Q: The target is a Pseudomonadota RNA polymerase sigma factor, or possibly one domain of it: MSAAADESDAALATRAAGGDDQAYAALMRRHKASLYSFVRRYIGDPEAALDVLQETFVAAWQAIRRYDGGRPFATWLRAIALNKCRDRGRRLAVRRLVFGATDLDSAEARRQADPQGDAEGELQSAQRFAALDRAIARLPDKLKVPLILTQLEGFSQQAAAEQLGVSVKTIETRIYRARRRLAGELGDLEI

The starting design is an 89-residue minibinder: SNKEIKERLRAMVASLQRLLEYLIKNFELSPKIEENFAEVRELLDNEKVNLAGDDDPISEEDAASLDDELRGLRGELIKALRHLKRQQQ

What is the site like?

A: It is mostly helical, with a few loop residues, and mixes charged side chains with nonpolar ones. Every structure and binding change here is computed rather than measured, reflecting how a model judges each variant's interface.

Q: Call the best design so far the reference; replacements are always in the binder. The first variant has glutamine in place of Glu69 and tyrosine in place of Lys79. The start has no reliable pose, so their contacts are unknown. Does predicted affinity rise or fall?

A: Neither; it is about unchanged. The binder still cannot be placed reliably, and the start remains the reference.

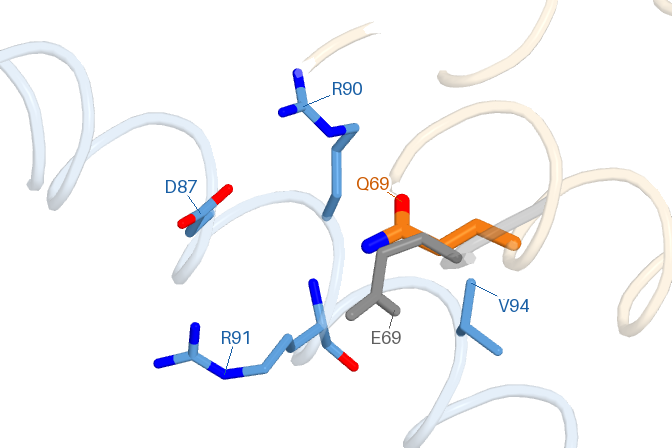
Glutamine in place of Glu69 near target Arg90 and Arg91, with the old side chain gray, the new orange and target residues blue. Here and below, any dashes link polar atoms that lie close in one sampled model; the discussion ignores those that don't recur across predictions.

Q: Take phenylalanine in place of Glu39 and tyrosine in place of Asp68, again with no known contacts. If built, would this variant beat the reference?

A: Most likely, yes, by a large predicted margin, and both replacements carry forward. Phe39 rests against target Leu92, Ala93 and Arg96, while Tyr68 has no consistent partner. The phenyl ring may anchor the binder on a nonpolar patch, though neither replacement is tested alone.

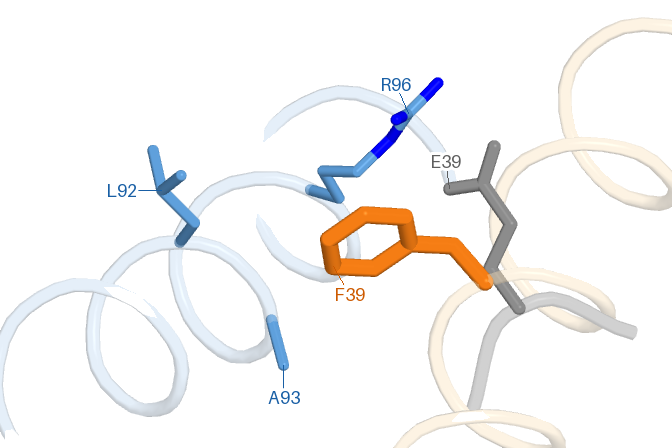
Phenylalanine in place of Glu39, with target Leu92, Ala93 and Arg96.

Q: Binder Glu35 forms a salt bridge with target Arg96, and Glu61 hydrogen-bonds to target Asn83. With tyrosine in place of Glu35 and glutamine in place of Glu61, which binds more tightly, variant or reference?

A: The reference is predicted to. Both new residues only graze those partners, and binder Asn36 loses a hydrogen bond to target Arg96. The loss of polar pairings may explain it.

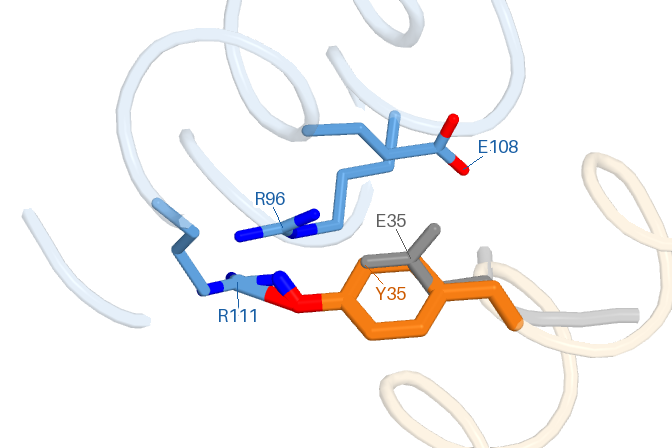
Tyrosine in place of Glu35, with target Arg96, Glu108 and Arg111.

Q: Binder Ile33 has no regular contact, while Asn46 hydrogen-bonds to the target's Arg138 backbone and touches its Pro140. True or false: glutamate in place of Ile33 with tyrosine in place of Asn46 would outperform the reference.

A: False; it is expected to do far worse, with no dependable pose. Tyrosine may crowd a close backbone contact, or the added charge may disturb the binder's own packing.

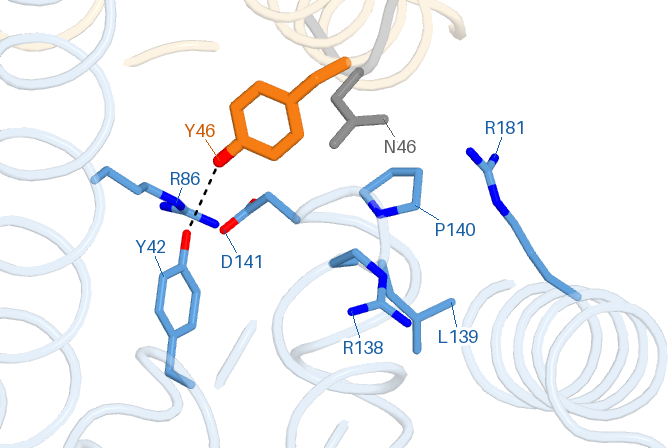
Tyrosine in place of Asn46, with target Arg138, Pro140 and Arg181.

Q: Consider lysine in place of Glu61, the partner of target Asn83. Would binding be weaker or stronger?

A: Weaker, the model predicts. Lys61 finds no lasting contact, and a positive charge plausibly suits this arginine-rich surface poorly.

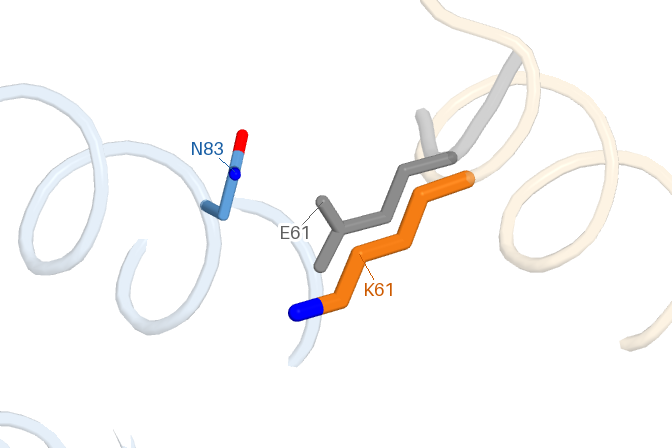
Lysine in place of Glu61, with target Asn83.

Q: Binder Asn36 lies against target Arg96, hydrogen-bonding to its backbone and side chain. Does glutamine in place of Asn36 bring stronger binding?

A: No, predicted binding weakens sharply, and the pose becomes uncertain. Glutamine keeps the amide but adds a carbon, so the extra length may not fit here.

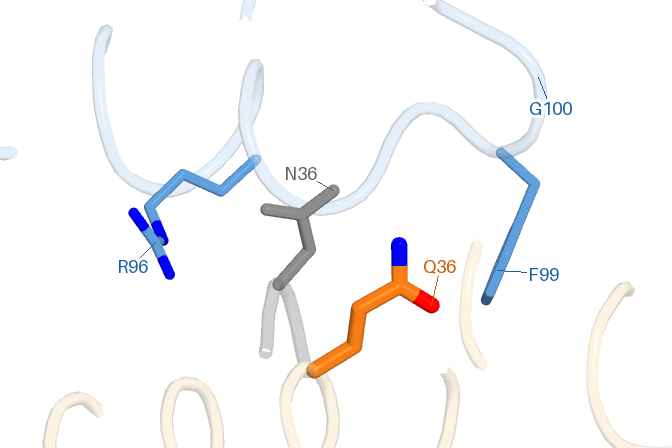
Glutamine in place of Asn36, with target Arg96, Phe99 and Gly100.

Q: Binder Phe37 touches target Leu97, and Glu42 forms a salt bridge with target Arg138. Tell me whether arginine in place of Phe37 with aspartate in place of Glu42 gains or loses affinity.

A: It loses a great deal of predicted affinity, and no clear pose emerges. Arginine brings charge to a nonpolar contact and aspartate shortens the acid's reach; either could be responsible.

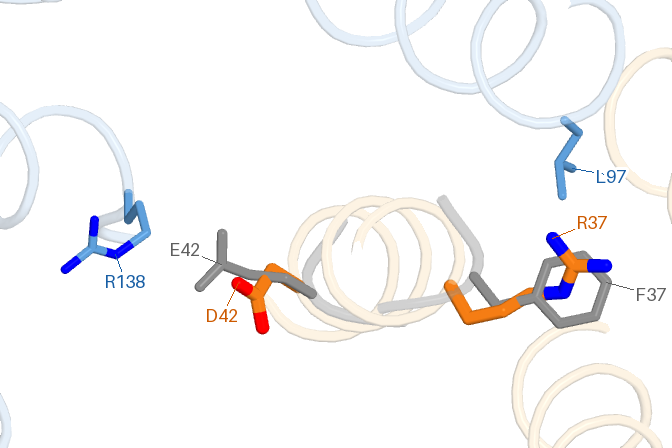
Arginine in place of Phe37 and aspartate in place of Glu42, with target Leu97 and Arg138.

Q: Glu69, on the binder's third helix, lies against target Arg90 and Arg91. Assuming a variant with leucine in place of Glu69 were built, would it beat the reference?

A: Yes, it is predicted to, and it becomes the reference. Leu69 sits against target Arg90, perhaps suiting the arginine's hydrocarbon stem. Elsewhere, binder Asn46, Asn50 and Asp56 gain contacts with target Arg181, Pro140 and Val166 respectively, while binder Asn36 lets go of target Arg96.

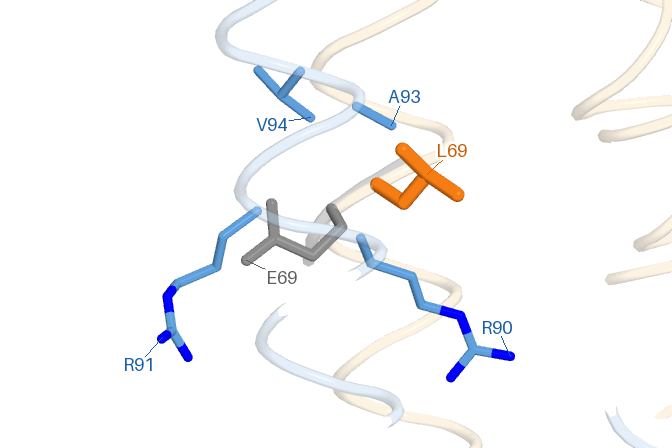
Leucine in place of Glu69, with target Arg90, Arg91, Ala93 and Val94.

Q: Binder Asn50 nestles against target Pro140, Asp141 and Lys142, hydrogen-bonding to the backbone of the latter two; Glu61 still bonds to target Asn83. Compare phenylalanine in place of Asn50 plus arginine in place of Glu61 with the reference: which binds more tightly?

A: The reference, by far, in the prediction. The variant has no trustworthy pose. A phenyl ring cannot supply the amide's hydrogen bonds, and positive charge at 61 may add to the harm.

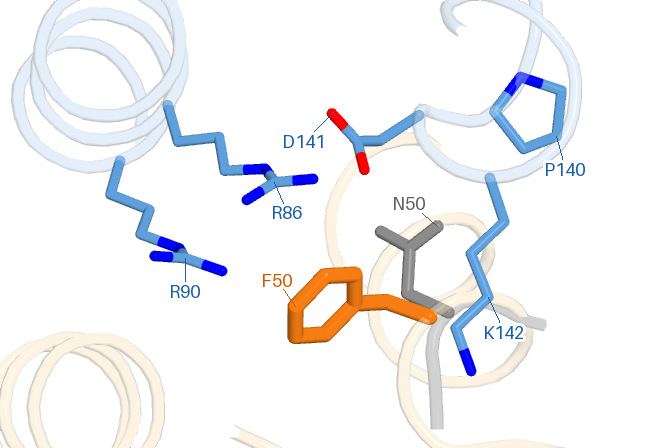
Phenylalanine in place of Asn50, with target Pro140, Asp141 and Lys142.

Q: Binder Asn50 holds that same stretch, and Asp62 meets target Arg90 through a salt bridge and a backbone hydrogen bond. True or false: tryptophan in place of both Asn50 and Asp62 would outperform the reference.

A: False; modelled binding is far weaker, and the placement is again unreliable. Bulky rings probably disrupt these polar contacts, though their separate effects are unknown.

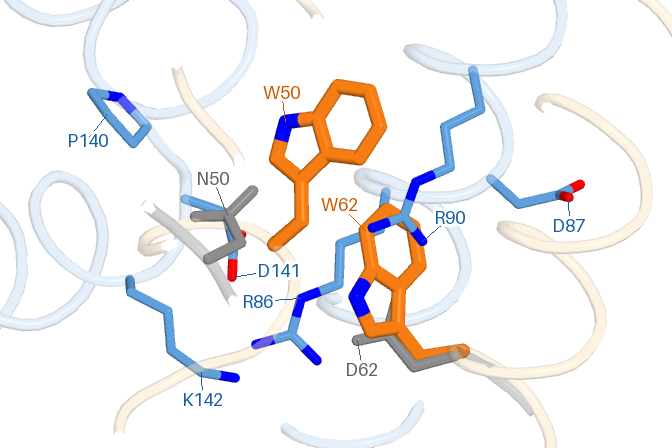
Tryptophan in place of Asn50 and Asp62, laid onto the earlier design's pose, with target Arg90, Pro140, Asp141 and Lys142.

Q: Binder Glu35 and Asp62 pair with target Arg96 and Arg90 respectively. With tryptophan in place of Glu35 and glutamate in place of Asp62, would binding be weaker or stronger?

A: Weaker, as computed. Trp35 only brushes target Arg96, while Glu62 bridges target Arg86 and Arg90 but lacks the backbone hydrogen bond. Both variants with a ring at 35 fall short, suggesting that the acid helps, although neither isolates it.

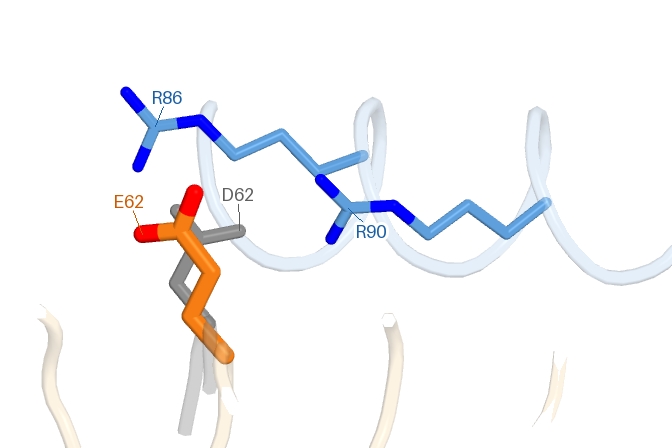
Glutamate in place of Asp62, with target Arg86 and Arg90.

Q: Binder Lys32 touches target Asp103, and Glu76 touches target Leu97 and Val98. Does leucine in place of Lys32 with tyrosine in place of Glu76 bring stronger binding?

A: Yes, much stronger predicted binding, and both join the reference. Leu32 still touches target Asp103, while Tyr76 spreads over target Leu97, Gly100, Ala101 and Leu104. Binder Lys79 gains contact with target Ala101 and a salt bridge to target Asp105, though the hydrogen bonds to target Arg181 and Asn83 disappear. A ring plausibly covers this nonpolar patch better than an acid, but Leu32 may contribute too.

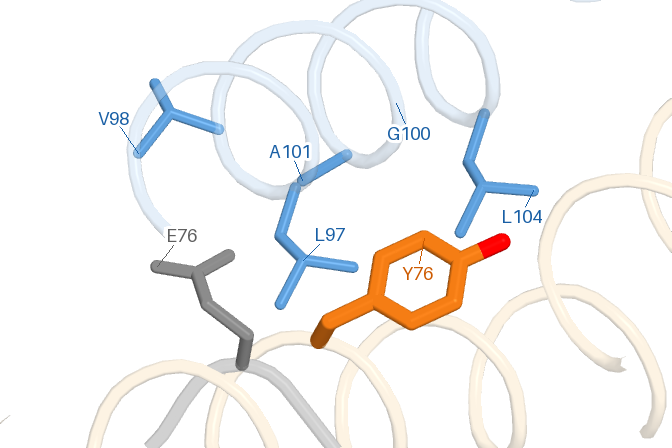
Tyrosine in place of Glu76, with target Leu97, Gly100, Ala101 and Leu104.

Q: Binder Glu61 now hardly reaches target Asn83. Tell me whether leucine in place of Glu61 gains or loses affinity.

A: Neither; predicted affinity is about the same, so the reference stays. Leu61 makes equally faint contact, and binder Asn46 regains its bond to target Arg181. The acid seems dispensable in this design.

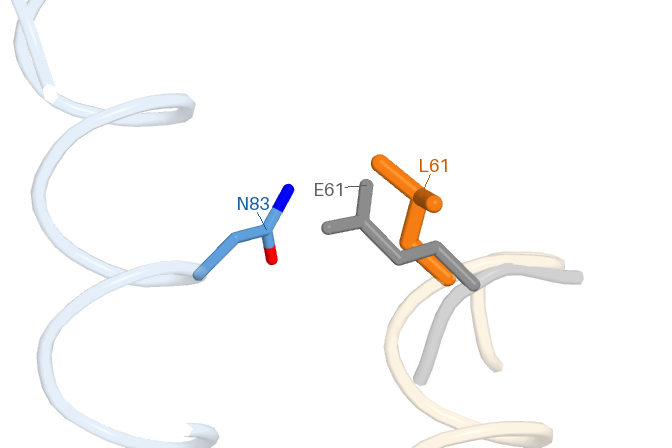
Leucine in place of Glu61, with target Asn83.

Q: Binder Leu66 and Leu69 both press on target Arg90. If built, would a variant with alanine in place of Leu66 and valine in place of Leu69 beat the reference?

A: Probably not; it is predicted to fall far short. Val69 touches target Arg90 and Val94, but Ala66 scarcely reaches the arginine. Binder Asp62 and Ser65 lose hydrogen bonds to target Arg90 and Asp87, and gains such as a salt bridge from binder Asp45 to target Arg181 do not compensate. The smaller side chains probably leave this region underpacked.

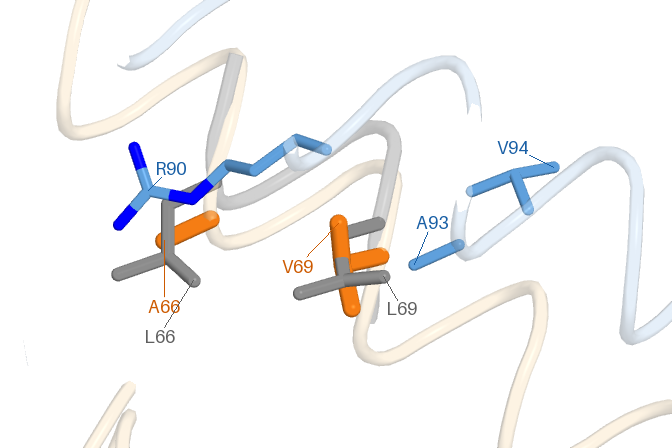
Alanine in place of Leu66 and valine in place of Leu69, with target Arg90, Ala93 and Val94.

Q: Binder Glu61 and Ala80 only skim target Asn83 and Leu104 respectively. With glutamine in place of Glu61 and glycine in place of Ala80, which binds more tightly, variant or reference?

A: Neither; they look equivalent in the model, and the reference stands. Gln61 hydrogen-bonds to target Asn83, while Gly80 has no stable contact and some packing elsewhere is lost. These changes may offset each other.

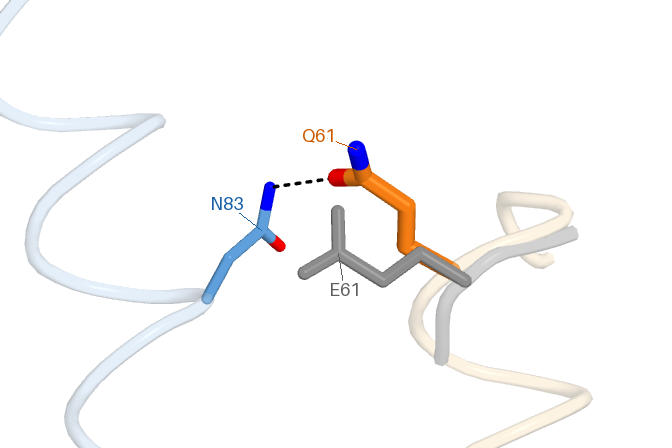
Glutamine in place of Glu61, with target Asn83.

Q: Binder Tyr68 now rests on target Val94. True or false: phenylalanine in place of Tyr68 would outperform the reference.

A: False; a tie is predicted, so tyrosine stays. Phe68 touches target Arg91 and Val94, suggesting that the hydroxyl adds little.

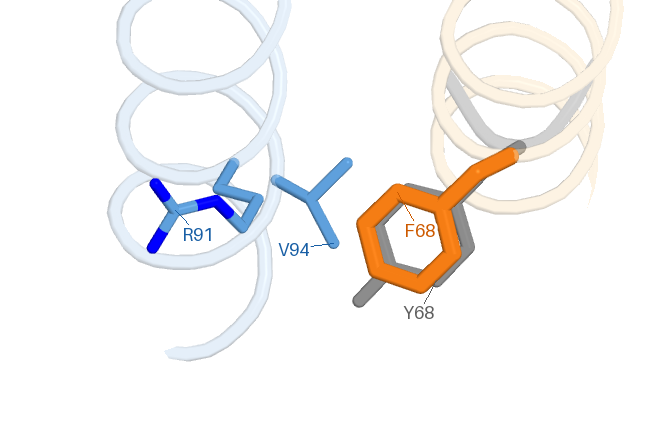
Phenylalanine in place of Tyr68, with target Arg91 and Val94.

Q: Binder Ile33 now touches target Leu104. Would tyrosine in place of Ile33 make binding weaker or stronger?

A: Probably neither; predicted binding is roughly equal. Tyr33 has no persistent contact and some nearby packing is lost, while binder Asn36 and Glu61 gain contacts with target Leu97 and Asn83, perhaps balancing the loss.

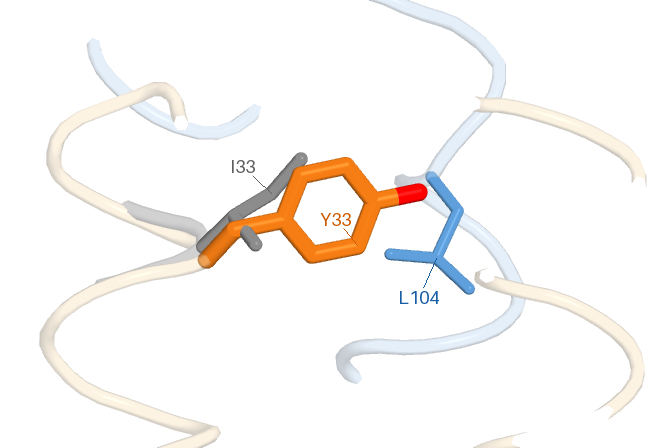
Tyrosine in place of Ile33, with target Leu104.

Q: Which design ranks best overall?

A: The one carrying Leu32, Phe39, Tyr68, Leu69 and Tyr76, with a confidently modelled interface and far better predicted binding than the start: SNKEIKERLRAMVASLQRLLEYLIKNFELSPLIEENFAFVRELLDNEKVNLAGDDDPISEEDAASLDYLLRGLRGYLIKALRHLKRQQQ

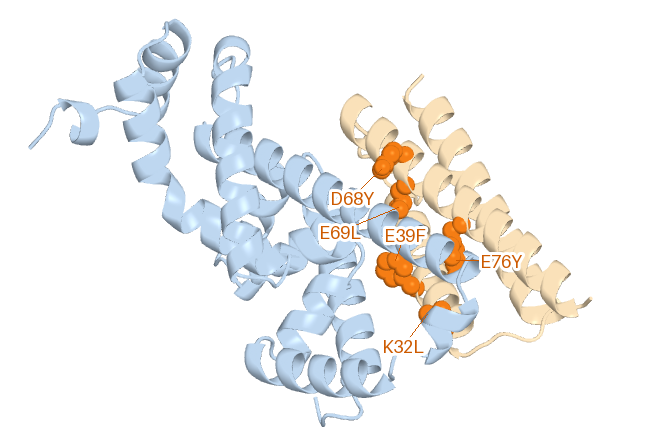
The final complex, with the target pale blue, the binder pale orange and side chains that differ from the start as orange spheres.

Q: What does this target want from a binder?

A: The predictions favor nonpolar cover along the target's helical surface from Ala93 to Leu104, supplied by aromatic rings at binder positions 39 and 76, although each arrives alongside another replacement. Around target Arg90, they favor leucines at binder 66 and 69, with Asp62 pairing with the charge.

Along target Arg138 to Lys142, they favor keeping binder Glu42 for its salt bridge and the compact amides of Asn46 and Asn50 for bonds to the target's backbone. Binder position 68 accepts tyrosine or phenylalanine, 33 tolerates tyrosine, and 61 tolerates neutral residues in the final design.

In the binder, they disfavor lysine at 61 and glutamine at 36. On the less certain evidence of paired replacements, they also disfavor bulky rings at 35, 46, 50 and 62, arginine at 37 with a shorter acid at 42, and shrinking both leucines beside target Arg90.